Designing a nanobody against a PadR-family transcription regulator

The target is the transcription regulator PadR N-terminal domain-containing protein from Bacillota.

Target sequence: MAVKHLFLAILSKQAMHGYELKTCFEKLVSEQWTLNFGQVYTTLTRLERDGLVLSEEIKQEEKPDKKVYRITEEGLRQLKNWLEQEADWNVFGDELSFQLAALEFIDREKAKHLLEKRRVYLINLIAELVAKKNQIKDEGSLTSWIFERNIMKAEADLKWIELYMKNRN

Starting nanobody (both chains numbered sequentially): EVQLVESGGGLVQPGGSLRLSCAASDYSSRLLFMGWYRQAPGKGREFVAAIDDGGYTDYADSVKGRFTISRDNSKNTVYLQMNSLRAEDTAVYYCAALGEDSVDDDYWGQGTQVTVSS

The two are predicted to dock like this:
């Protein structure tokens, strides 16, 4: 889902070969997400099948010819529509909430064990996220703020788990 | 439909070298990339190396500096030079490719066995 739309966003500024697109994508996410050629070219062939991009061959000296991909008018429309969508919100919007609901019904001791395992996981995740955020050179960058957002979410989940464990009996 | 035929596998001592090749036959359109995956007994298939239609390469971290992927001028034959082989490189090596006319389907070879053992 997100790879398709980020490809359209990159291609909306410049037509490019798949390797260049891979490089731009990885820079856009500060290398926190890398793609292999299978992921890149499968996404591009799907976009071309769906009429969202077009390709043309460019001759190269002493190298194989390469395909350059360009966004279409329909691709631009779909990118615009995606950028204008509001994300849905759901009270049971994560897998942990469904797992806990099931285990509290089936076996309350296993629910307690799941909560403790998740608590330990979140403590370690917060430490990892803080360490990774500290490696980001530009503290004002979107990527740095995305790490901060995820730290805040993990801290909120940890606080929730501790309160629930204390009050559930 | 594309047929991928691997060759060059075999038995080699640790620290030795092998060169795998993969030829694509019966292909009338462009291959967007060709590459190698491997599968050790009891494990999932893992990426090794790939080269795209523009000649750019990508490698798994576990093989960087030891393996080199290349493609001849025909674009339809790929080679994997494997140096400094280790026991953990023992696996069946599969050639894979994606055609420009393919939707959602990679082409796969039958695999060639590489065994690194003293």
């Amino acid at each position: 889902m997100a790879v398709k739309h980020l490809f359209l966003a990159i291609l909306s500024k410049q037509a490019m070969h798949g390797y260049e697109l891979k490089t731009c994508f990885e820079k856009l996410v500060s290398e926190q997400w890398t793609l292999n050629f299978g992921q890149v070219y499968t996404t591009l062939t799907r976009l071309e099948r769906d009429g969202l991009v077009l390709s043309e061959e460019i001759k190269q000296e002493e190298k194989p010819d390469k395909k350059v991909y360009r966004i279409t008018e329909e691709g631009l429309r779909q990118l615009k529509n995606w950028l204008e969508q509001e994300a849905d919100w759901n009270v049971f919007g994560d897998e942990l909430s469904f797992q806990l609901a099931a285990l509290e019904f089936i076996d309350r001791e296993k629910a307690k064990h799941l909560l403790e395992k998740r608590r330990v996981y979140l403590i370690n995740l917060i430490a990892e996220l803080v360490a990774k955020k500290n490696q980001i050179k530009d503290e004002g960058s979107l990527t740095s703020w995305i790490f901060e957002r995820n730290i805040m979410k993990a801290e909120a989940d940890l606080k929730w788990i501790e309160l629930y464990m204390k009050n559930r009996n | 439909e594309v047929q991928l035929v691997e060759s060059g596998g075999g038995l080699v001592q640790p620290g030795g070298s092998l060169r795998l090749s993969c030829a694509a036959s019966d292909y009338s359109s462009r291959l967007l990339f060709m590459g190698w995956y491997r599968q050790a007994p009891g494990k999932g298939r893992e990426f090794v190396a790939a080269i795209d239609d523009g000649g750019y390469t990508d490698y798994a971290d576990s093989v960087k500096g030891r393996f080199t992927i290349s493609r001849d001028n025909s674009k339809n034959t790929v080679y994997l030079q494997m140096n400094s082989l280790r026991a953990e490189d023992t696996a069946v090596y599969y050639c894979a490719a994606l055609g420009e006319d393919s939707v959602d389907d990679d082409y796969w070879g039958q695999g060639t066995q590489v065994t690194v053992s003293s």

All structures here were computed, and every statement about binding is a prediction drawn from a modeled interface, not a measurement.

The first variant carried D52V in CDR2, and predicted affinity decreased sharply. Binder D52 had rested against target F37 and Y41 and formed a hydrogen bond with Y41. With valine, no reliable binding arrangement emerged. Valine is similar in size to aspartate but its side chain cannot hydrogen-bond, which suggests that a polar partner for Y41 mattered even in this aromatic setting. The starting design remained the current lead.

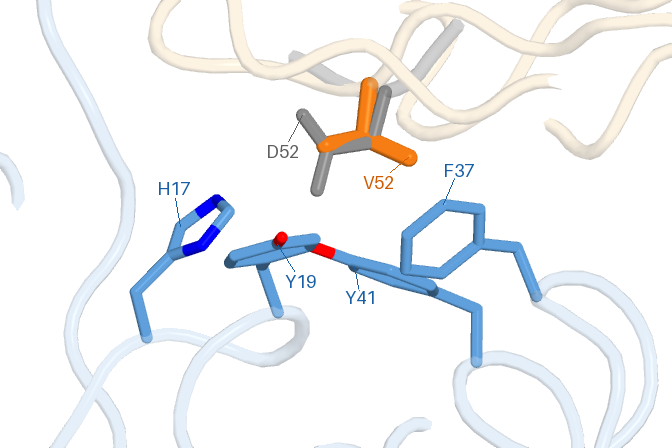
D52V beside target H17, Y19, F37 and Y41, with the old side chain in gray, the new one in orange and target residues in blue. Each close-up shows one of several predicted models, with close polar atoms joined by dashes; some don't hold up in repeat predictions, and the text doesn't count them.

Combining L32R, D52F and D104Y gave a far poorer predicted binder. In the current lead, L32 of CDR1 lay against target Y41, and D104 of CDR3 formed salt bridges with target R46 and R49. The variant could not be placed with confidence and was dropped. Phenylalanine, like valine, offered Y41 no hydrogen bond from position 52, which may have been enough, although the other changes could have contributed.

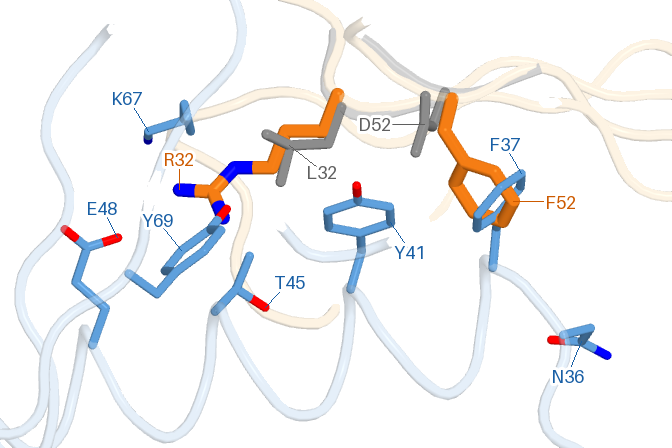
D52F and L32R overlaid on the lead's pose, near target F37, Y41 and K67.

With D53E and G54A, both in CDR2, predicted binding was stronger. Glutamate kept the hydrogen bond that D53 had made to the backbone of target K67 and added one to H17. G54 had only skirted the target, whereas alanine settled against H17 and K66. Elsewhere, binder F47 met target N36, D58 drew closer to K22 and D104 to R46. The longer acid and the added methyl group probably filled space beside H17, though their contributions could not be separated. This variant became the current lead.

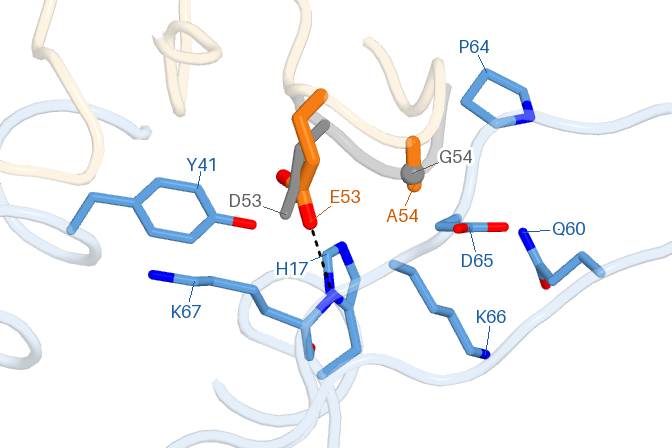
D53E and G54A with target H17, K66 and K67 among the surrounding residues.

The pair D58F and E100W was predicted to be severely damaging. D58 in CDR2 had lain against target F37 and formed a salt bridge with K22. E100 in CDR3 had paired with target K67, while sitting near the like charge of E57. No dependable complex was obtained, and the lead was kept. Each change replaced a lysine's acidic partner with a bulky aromatic ring, so lost charge pairing and crowding were both plausible causes.

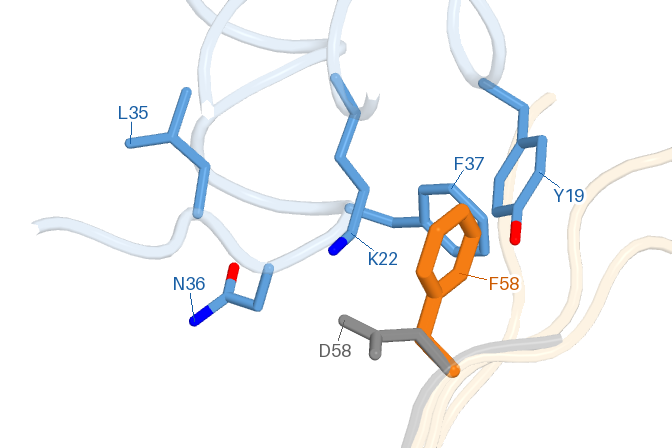
D58F overlaid on the lead's pose, near target Y19, K22 and F37.

A50K alone caused a large decrease in predicted affinity. A50, at the start of CDR2, had its methyl group against the ring of target F37, and the lysine variant found no convincing position on the target. The likely reading was that this close, nonpolar contact left little room for a long, charged side chain. Alanine stayed.

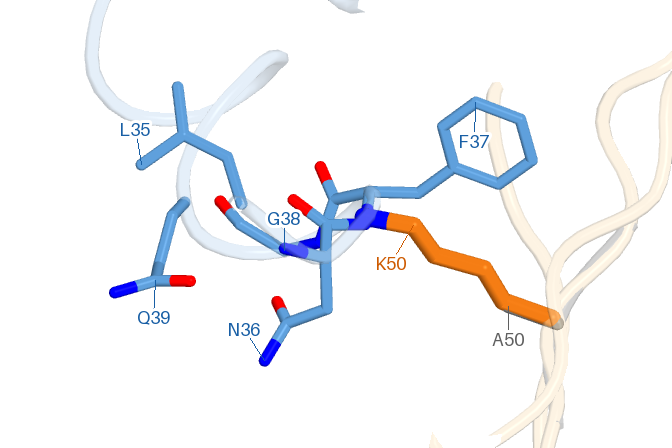
A50K overlaid on the lead's pose, near target N36, F37 and G38.

For A50L, Y56F and L98Q together, predicted binding was much weaker. Besides the contact of A50 with target F37, these changes affected Y56 of CDR2, which lay against H17 and Y19, and L98 of CDR3, which lay against Y41. The model again gave no trustworthy complex, and the variant was set aside. Leucine is nonpolar, so if position 50 was responsible, size was the probable problem. Losing the Y56 hydroxyl or making position 98 polar might also have hurt.

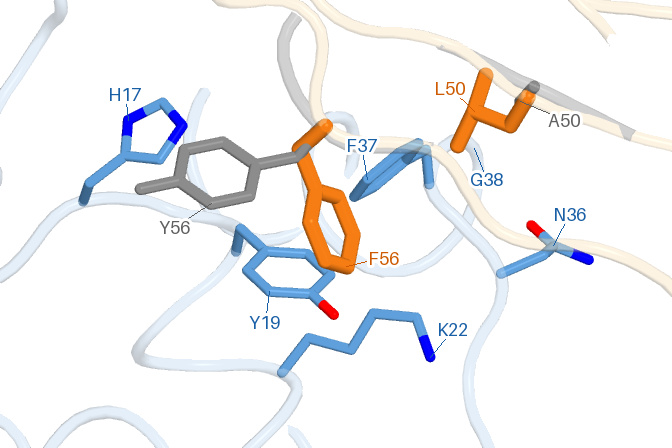
Y56F and A50L overlaid on the lead's pose, near target H17, Y19 and F37.

The variant with Y56V and D58Q was a much poorer predicted binder. Valine lacked the broad ring that Y56 had presented to target H17 and Y19. Glutamine could still form hydrogen bonds, but had no charge to replace the salt bridge from D58 to target K22. Either loss might explain why no well-defined complex formed. The current lead was unchanged.

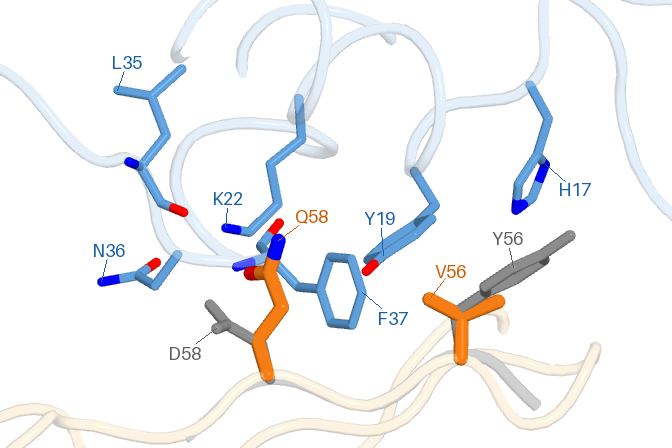
D58Q and Y56V overlaid on the lead's pose, near target H17, Y19, K22 and F37.

D106L, near the end of CDR3, increased predicted affinity. Both aspartate and leucine only grazed target T42, so direct contact did not explain the result. The differences appeared elsewhere: binder L98 now rested on T42, and D58 gained a hydrogen bond to the backbone of target F37. Removing a charge from this acidic loop may have let it settle differently. The change was carried forward in a new lead.

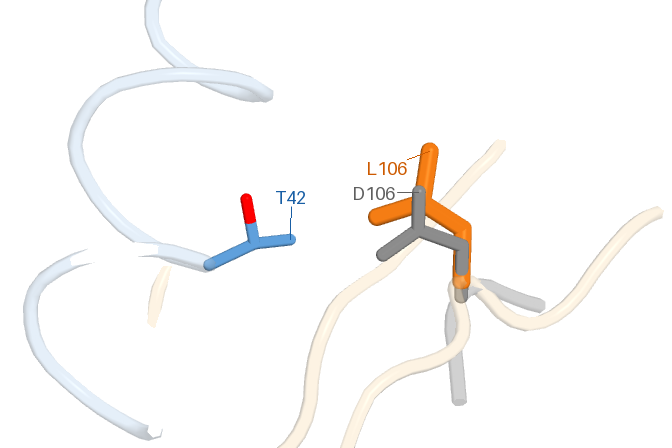
D106L and target T42.

Predicted affinity decreased steeply with I51L, D58R and D104E, and the variant was discarded. Binder I51 had hardly reached target F37, D58 had engaged both K22 and F37, and D104 had paired with R46 and R49. No placement of the variant was credible. Two of the changes were conservative, while D58R put a positive charge where an acid had faced a lysine. That reversal was the natural suspect, though it was not tested alone.

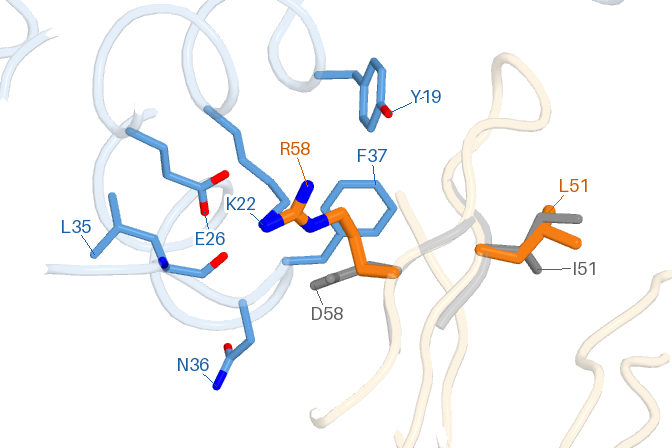
D58R and I51L overlaid on the lead's pose, near target K22, N36 and F37.

The combination of E53D, Y56K and S102R was predicted to be highly damaging. The shorter D53 kept its hydrogen bond to target H17 but lost the one to the K67 backbone. K56 touched Y19 but, unlike tyrosine, not H17, and position 102 in CDR3 remained at the fringe of T45. Binder A54 also lost target K66, and D104 lost its salt bridge to R49. Closer contacts from binder R30 to E57 and V103 to R46 did not compensate. A loosened CDR2 probably contributed, and the lead was retained.

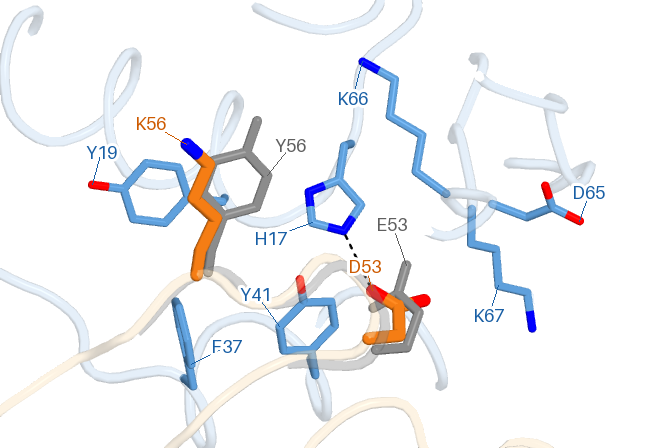
E53D and Y56K with target H17, Y19, K66 and K67.

D52P, E53D and A54G together made predicted binding far weaker. These consecutive CDR2 residues had engaged target F37, Y41, H17, K66 and K67, and the variant had no reliable docked structure. Two changes merely restored the starting residues, which cast suspicion on proline. It could not hydrogen-bond to Y41 and may also have distorted the loop. None of the changes was kept.

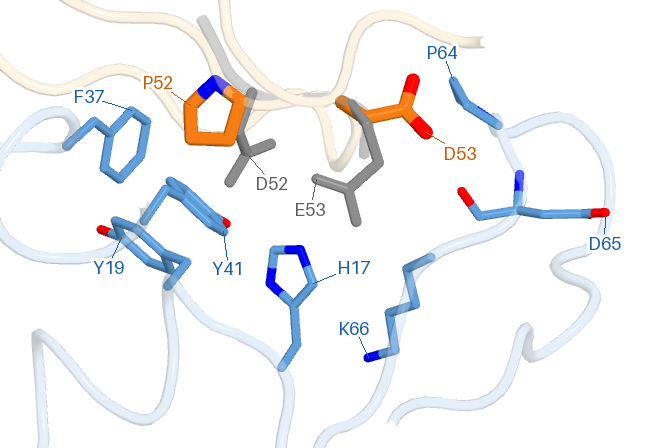
D52P and E53D overlaid on the lead's pose, near target H17, F37, Y41 and K66.

L32W produced a poorer predicted binder. In the current lead, L32 touched target Y41 and K67, whereas tryptophan lay against E57 and K67. Binder E100 moved away from the like charge of E57 but lost its salt bridge with K67. Binder D104 gained a backbone hydrogen bond with R46, and L106 closed on T42, without a net benefit. The large ring may have displaced E100 from its partner, and leucine was retained.

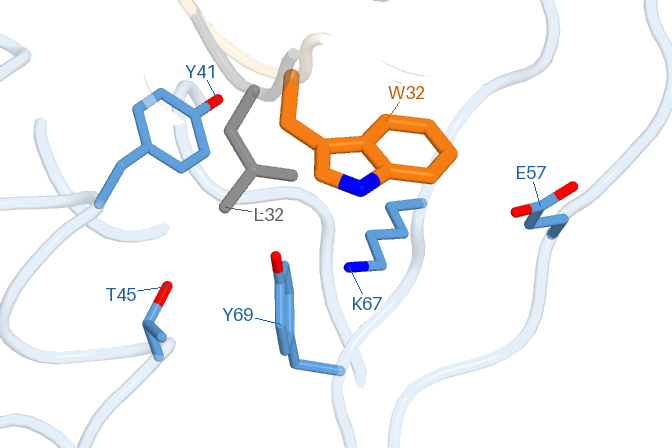
L32W with target Y41, E57 and K67.

The set R30G, V103D and D104P was predicted to be advantageous. R30 in CDR1 had formed a salt bridge with target E57 and a hydrogen bond to the D65 backbone, while glycine made no lasting contact. V103 had lain against R49, and aspartate only brushed T45. P104 gave up the salt bridges to R46 and R49 and rested against T45 and R46 instead. Binder L32 also lost contact with Y41. With so much lost, the contacts did not readily explain the gain. Proline may have stiffened CDR3 in a suitable shape, but no change could be credited individually. All three entered the current lead.

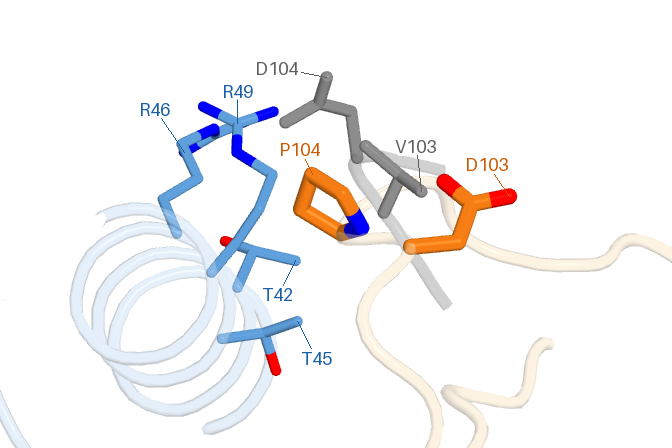
D104P and V103D with target T45, R46 and R49.

With D52E and L98K, predicted affinity decreased. E52 preserved the contacts with target F37 and Y41, including the hydrogen bond, and also bonded to H17. K98, however, left the leucine's place against Y41 and T42 and lay on T45. Binder L32 regained Y41, framework Y37 bonded to target N36, and E53 pressed closer to H17, but D58 lost its bond to the F37 backbone. Either the loss of nonpolar packing at position 98 or a shift caused by the longer acid could have outweighed these gains. The lead stayed as it was.

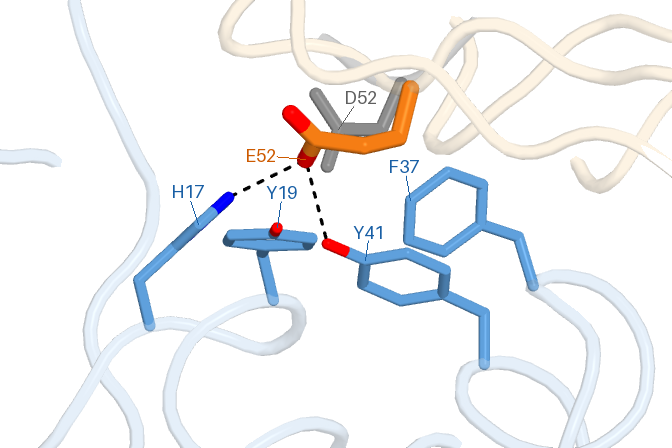
D52E with target H17, Y19, F37 and Y41.

I51L on its own was predicted to be tolerated, with essentially no change in affinity. Both side chains made only glancing contact with target F37, consistent with a residue that mostly supports the nanobody's fold. This made I51L an unlikely cause of the earlier loss alongside D58R and D104E. The current lead kept isoleucine.

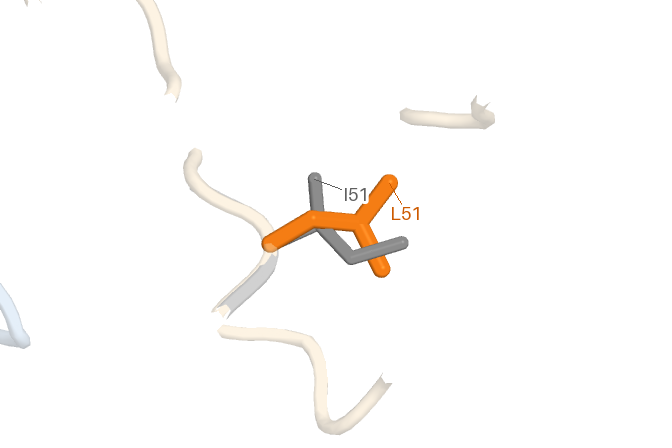
I51L, with no target residue close enough to be drawn.

For D52E, L98D and D101S, predicted binding was much weaker. E52 again hydrogen-bonded to target H17 and Y41. D98 still touched Y41 and bonded to T45 but lost T42, while CDR3 position 101 stayed marginal to T45. Binder L32 regained Y41. Binder E53 lay against H17 without its hydrogen bond and approached the like charge of E57, A54 lost K66, and D58 again lost its bond to the F37 backbone. Charge of either sign at position 98 had now accompanied a decline, but always with D52E, so their effects remained entangled. This variant was not adopted.

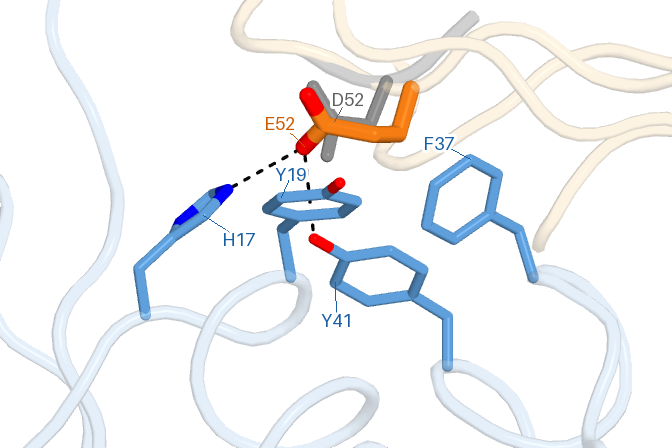
D52E in this variant, with target H17, Y19, F37 and Y41.

The best design overall carried R30G, D53E, G54A, V103D, D104P and D106L. It was a far better predicted binder than the start, with moderate confidence in its modeled interface.

Final nanobody: EVQLVESGGGLVQPGGSLRLSCAASDYSSGLLFMGWYRQAPGKGREFVAAIDEAGYTDYADSVKGRFTISRDNSKNTVYLQMNSLRAEDTAVYYCAALGEDSDPDLYWGQGTQVTVSS

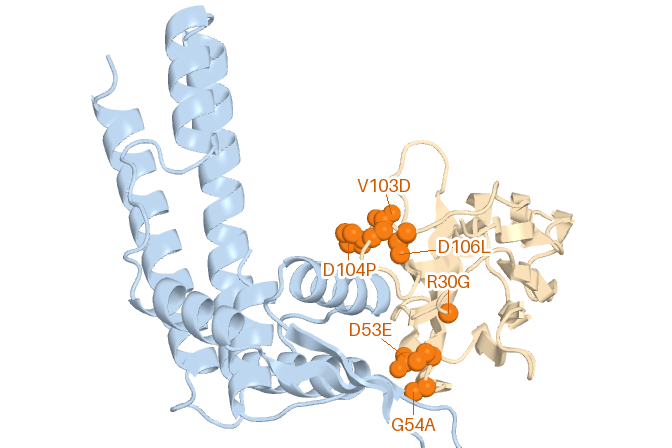
The final complex, with the target in pale blue, the binder in pale orange and side chains that differ from the start as orange spheres.

The predictions favored a binder that fitted closely around target F37 and Y41, mainly through CDR2. The evidence from single changes supported a small A50 against F37 and a hydrogen-bonding D52 beside Y41. Combined changes suggested keeping acidic D58 opposite target K22, aromatic Y56 against H17 and Y19, and E53 with A54 beside H17, K66 and K67. Outside CDR2, the preferred design had nonpolar L98 against target Y41 and T42, L32 and acidic E100 at K67, and leucine at position 106. Binder F33 also lay against G38 and Y41, but was never varied.

The predictions argued against bulk at binder positions 32 and 50, nonpolar residues at 52 and, less directly, losing the acid at 58 or adding charge at 98. The salt bridges from R30 and D104 were dispensable in the combination that placed proline against target T45 and R46. Preserving the fit around F37 and Y41 appeared to matter more than pairing every charge at the rim.